Researcher: What surface does this 77-residue minibinder cover on its target, an acyltransferase from Bacteroidota?

The target sequence is MRQFLLFLYYFIFKNLPSSYFPLGYIFNFLRVGILKRIIIIGQNNYIQSGFRFGMKDVLTIGNNCQINENVYIQSAIIGNHVLIAQNVAILAVTHVFDSTYMPIIKQGSTKANPVVIDDDVWIGRNSVIMPGIKLGKGSIIGAGAIVTKNVPSYAIVGGIPAKIIRYRK

The starting binder is SEEAMQEMLDILAELLEELKEFMKKKGAKPDELKELRKLVRELKRRLLGSMSGEFPKKAAQQFIKQFEEVIDEEENN

The predicted pose of the binder on its target:
């Protein structure tokens, strides 16, 4: 059963136009509607075209969030009023590379280490959030940033690797 | 299994019933329904072209038929 719903999502509903196109309110209703049967997702969310996620790992999304085009969320626990801009990648699994006696591709993958995103976070377009990272309440991730360390509440970070630029308060 | 497929069809029927009520509340316009019907035709083509086995195809056809009925009902209101 879950496999068929995933097929319908990935083959059909994922690719419906984003909510700002003509009929967008129907497309968003359908995309969110099928997702509610697959993942834990709250109310008043906009999930735009091309959203992909880890099918085997935890994903929860709170209320009043917007997930823009072509976002990939491998595993995450997401609070309320979160804005995730276009082409953001939120990672939770990586390849094992502990051994030098065999190729990395043959060492398998880690267990999922979900990213935690608190309320009122804005993640700028084309950024990457590494496994297990915690984004504090009200933090901002600058466009194109690679976040490798936890981000304190209300911090604005940017760059590769991301560094604290300043605080909102 | 047929039982799992029937449960999935029930879930999809529930989603389509929710869509019907949502469209009634929004007051879908004739131009919007025309475009939605084009989308449903494309959906039918993709689903039936991607599926193997008689039972999955019958399930997809039922979902599409129900979707078309939602559009038909709104057009006749």

Modeller: It covers a largely hydrophobic stretch of helices and loops at the target's N-terminal end, rich in phenylalanine, leucine and isoleucine. The structures and all effects on binding are a prediction model's presumably reasonable guesses, not measurements.

Researcher: Taking the start as the current lead, what does tyrosine in place of Phe67, in the binder's third helix, do?

Modeller: The variant ranks about the same and is not kept. Phe67 rests against target Leu30, whereas the more polar tyrosine finds no steady partner. The pose shifts, and contacts gained elsewhere may offset those lost.

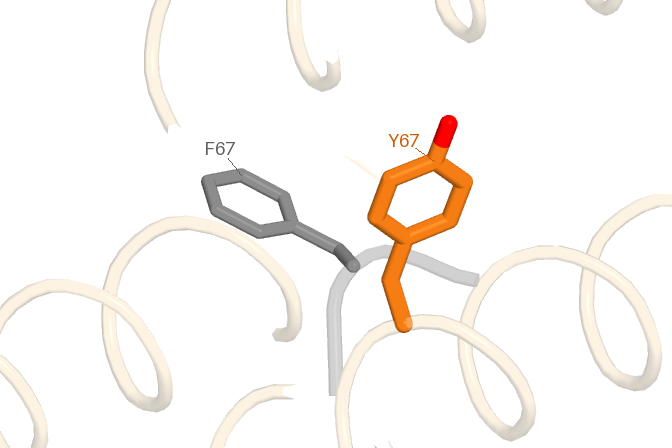
Tyrosine (orange) in place of Phe67 (gray), with the old binder overlaid on the new pose; target residues, blue in close-ups, are too distant to appear here. In every panel, a dashed line is a polar contact in that particular model; the text follows the consensus of the predictions, so the two can differ.

Researcher: And phenylalanine in place of Leu12, in the first helix?

Modeller: That is predicted to impair binding. Leu12 touches target Leu8, but with phenylalanine the binder cannot be placed reliably. The ring may be too bulky, though there are no trustworthy contacts to confirm that.

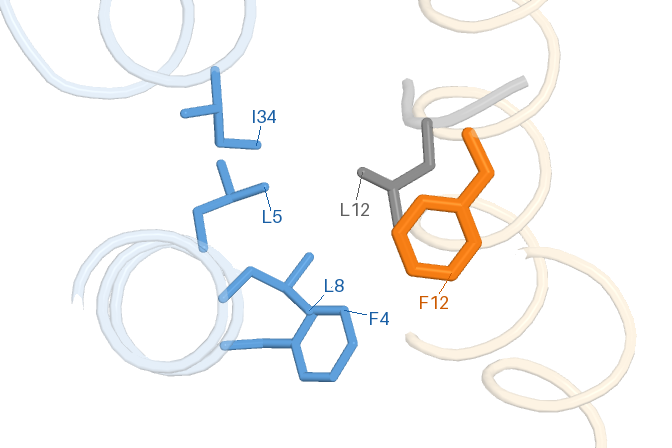
Phenylalanine in place of Leu12, with target Phe4, Leu5, Leu8 and Ile34.

Researcher: What about leucine in place of Glu7, in the same helix?

Modeller: The predicted effect is neutral. Both side chains lie against target Met1, so removing the charge apparently achieves little by itself.

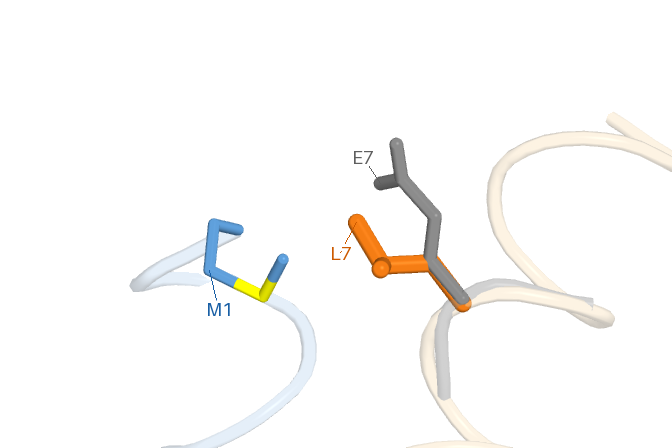
Leucine in place of Glu7, beside target Met1.

Researcher: How does alanine in place of Leu47, in the second helix, fare?

Modeller: The ranking hardly moves. Leucine meets target Ile12, which the short alanine only grazes. Binder Pro56 and Phe63 pick up target Phe7 and Phe13 respectively, perhaps compensating.

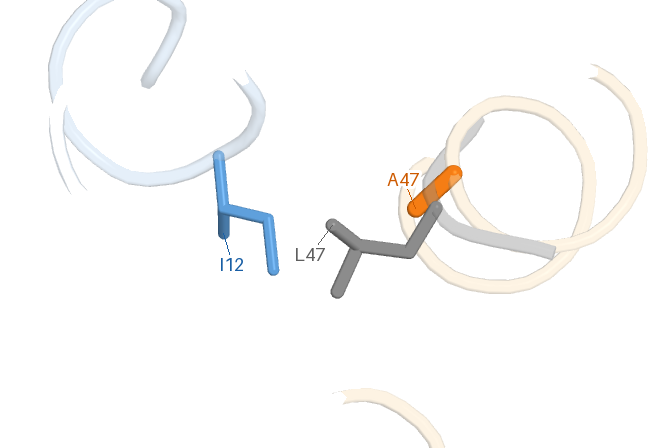
Alanine in place of Leu47, near target Ile12.

Researcher: And valine in place of Met51, in the loop after that helix?

Modeller: Predicted binding is essentially unchanged. Methionine reaches target Phe7, while the shorter valine has no lasting contact, suggesting that this interaction is dispensable.

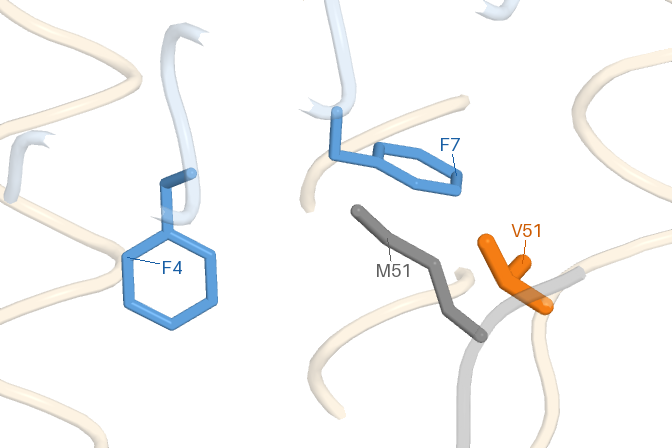
Valine in place of Met51, with target Phe4 and Phe7.

Researcher: Back in the first helix, what about isoleucine in place of Met8?

Modeller: It ranks level with the current lead. Isoleucine keeps methionine's contact with target Phe4 and adds Met1, so either hydrophobic side chain seems to serve.

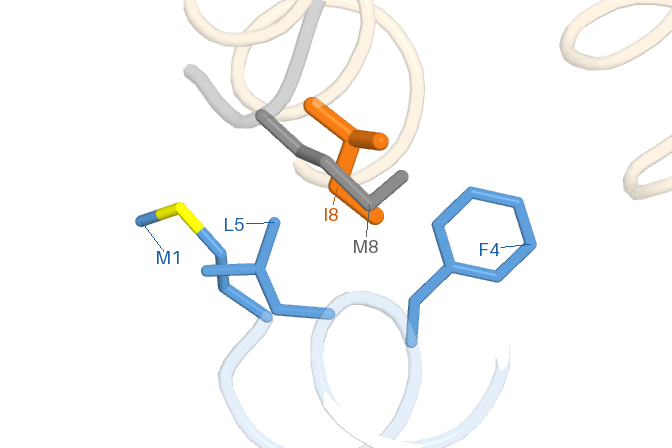
Isoleucine in place of Met8, with target Met1, Phe4 and Leu5.

Researcher: What happens with tyrosine in place of Leu15, further along that helix?

Modeller: The modelled interface is neither better nor worse. Leucine sits over target Gly33. Tyrosine also reaches target Leu30, Ile34 and Arg37, and hydrogen bonds to the Leu30 backbone. However, binder Leu12, Leu39 and Leu47 each lose a contact, which may cancel the gains.

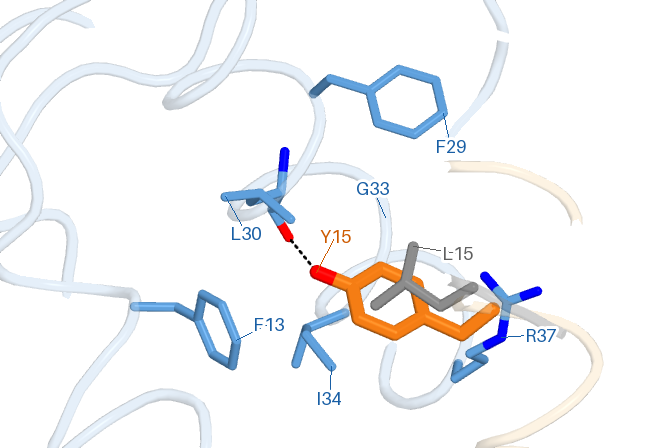
Tyrosine in place of Leu15, with target residues including Leu30, Gly33, Ile34 and Arg37.

Researcher: And tryptophan in place of Met23, late in the first helix?

Modeller: This is predicted to destabilize the complex. Methionine touches target Ile26, whereas the variant has no dependable binding arrangement. Possibly the large, rigid indole cannot fit where a flexible chain does.

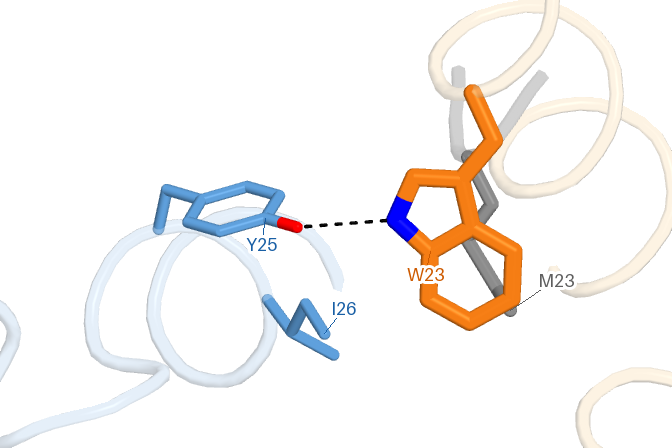
Tryptophan in place of Met23, with target Tyr25 and Ile26.

Researcher: What does isoleucine in place of Glu7 do?

Modeller: It is predicted to improve binding, and this variant becomes the current lead. Isoleucine retains target Met1 and adds Phe4. Elsewhere, binder Leu36 gains target Phe27, and binder Phe63 gains target Ile12 and Phe13. Since leucine here makes no difference, the likely cause is isoleucine's shape, branched close to the backbone, rather than hydrophobicity alone.

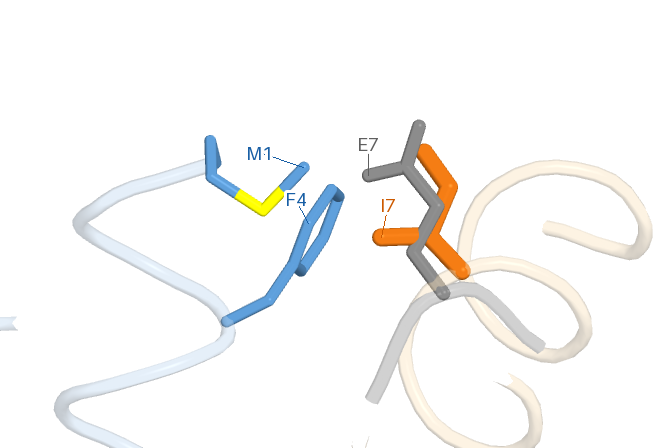
Isoleucine in place of Glu7, with target Met1 and Phe4.

Researcher: With Ile7 carried forward, what about methionine in place of Phe22, in the first helix?

Modeller: The modelled interface deteriorates. Methionine keeps the ring's partners, target Tyr25 and Phe29, and adds Ile26, but binder Met8, Leu36 and Phe63 each lose a contact while others form. An aromatic ring probably suits those two aromatic neighbours better.

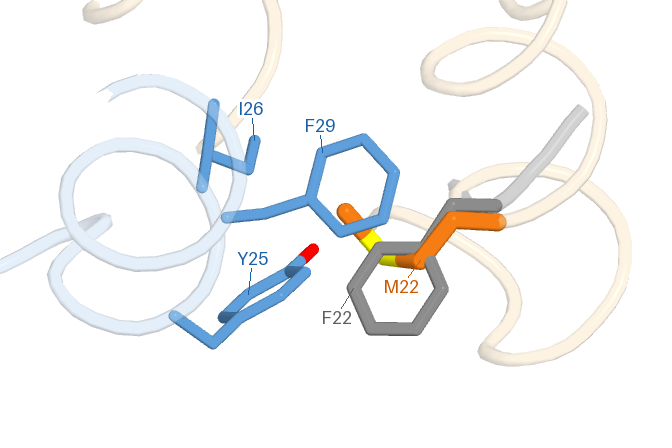
Methionine in place of Phe22, with target Tyr25, Ile26 and Phe29.

Researcher: And leucine in place of Ala60, in the third helix?

Modeller: The predicted effect is negative. Like alanine, leucine only brushes target Ile12, and binder Leu47 and Phe63 both lose their hold on that residue. The extra bulk may disturb neighbouring packing while adding none.

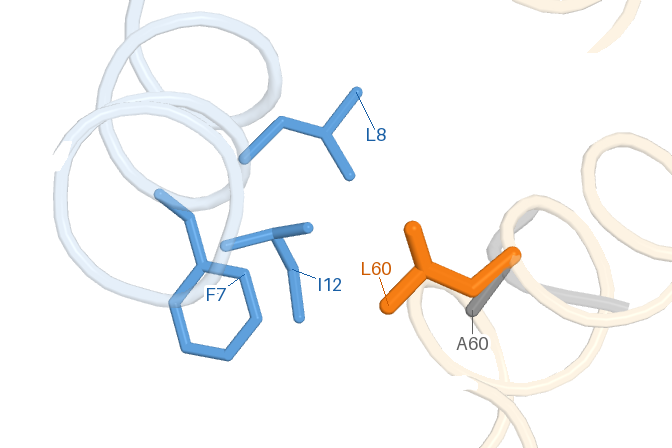
Leucine in place of Ala60, with target Phe7, Leu8 and Ile12.

Researcher: How about glutamine in place of Leu39, in the second helix?

Modeller: It ranks far better and becomes the current lead. Leucine contacts target Phe27, and glutamine contacts both Phe27 and Phe21. Binder Glu32 also gains target Pro22, and binder Phe55 gains target Phe7. Glutamine can lie against rings while leaving its amide open to water, which may suit this spot beside a target loop, but the contacts do not fully explain so large an effect.

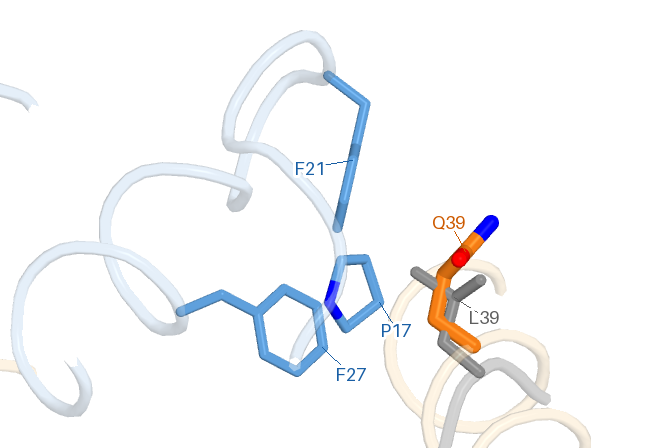
Glutamine in place of Leu39, with target Pro17, Phe21 and Phe27.

Researcher: Keeping Ile7 and Gln39, what does glutamate in place of Lys58, in the third helix, do?

Modeller: Predicted binding stays about level. Neither residue holds a target contact, which probably explains why reversing the charge matters little. Binder Glu32 loses target Pro22 at no evident cost.

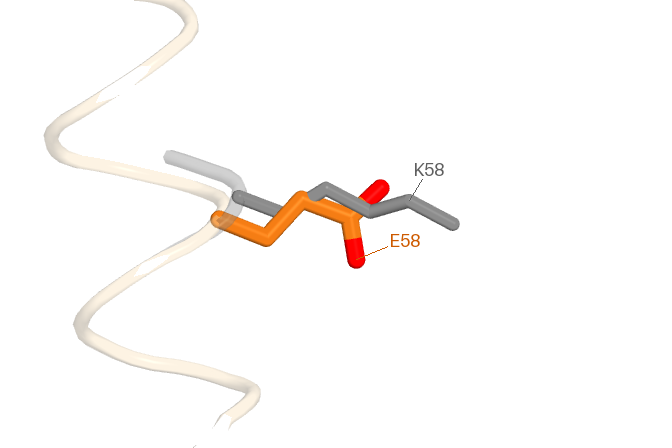
Glutamate in place of Lys58, with no target residue near enough to show.

Researcher: And leucine in place of Glu32, early in the second helix?

Modeller: It ranks much the same, so the current lead stands. Both side chains touch target Pro22 and Leu23, suggesting that the charge is unnecessary. Binder Glu35 and Leu36 gain contacts, while Ala28 and Gln39 lose some.

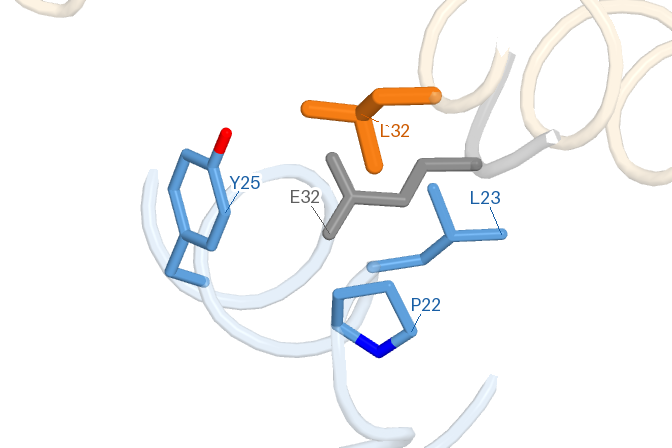
Leucine in place of Glu32, with target Pro22, Leu23 and Tyr25.

Researcher: What about leucine in place of Ala28, in the loop between the first two helices?

Modeller: The substitution is predicted to stabilize the complex and is kept. Alanine rests on target Leu23, whereas leucine only skims Leu23, Tyr25 and Ile26, so the benefit may be indirect. Binder Glu35 gains target Pro22 and Leu23, and binder Leu36 gains target Ile26. Other contacts disappear, including that of binder Gln39 with target Phe21, leaving the cause uncertain.

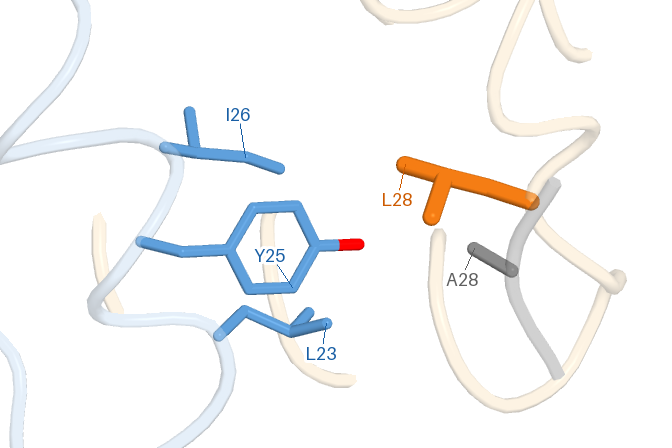
Leucine in place of Ala28, with target Leu23, Tyr25 and Ile26.

Researcher: Which variant ranks best overall?

Modeller: The one combining Ile7, Leu28 and Gln39. It ranks far better than the start, and its interface is predicted with confidence.

Its sequence is SEEAMQIMLDILAELLEELKEFMKKKGLKPDELKELRKQVRELKRRLLGSMSGEFPKKAAQQFIKQFEEVIDEEENN

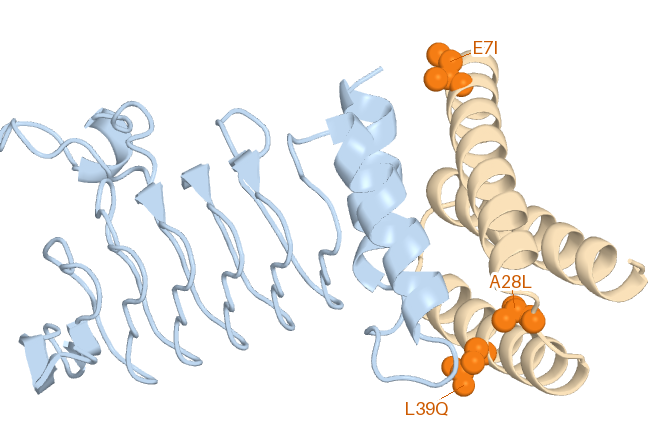
The final complex, with the target pale blue, the binder pale orange and side chains that differ from the start as orange spheres.

Researcher: So what does this target want from a binder?

Modeller: The predictions favor a broad hydrophobic face with a few polar partners. In the binder's first helix, Ile7, Met8, Ile11 and Leu12 cover the target around Met1, Phe4 and Leu8. Binder Leu15, Leu19 and Phe22 cover the target helix running from Tyr25 to Arg37, and binder Glu14 and Glu18 form salt bridges with that arginine. The second helix, through Glu35, Leu36 and Gln39, meets target Pro22, Leu23, Ile26 and Phe27. The third lays Phe63 and Phe67 around target Phe13 and Leu30.

On the binder, the preferred side chains are isoleucine at 7, an aromatic ring at 22, leucine at 28 and polar glutamine at 39. The changes to avoid are methionine at 22 and added bulk at 12, 23 or 60. Shape seems to matter more than hydrophobicity alone, and a side chain that touches more of the target does not necessarily improve predicted binding.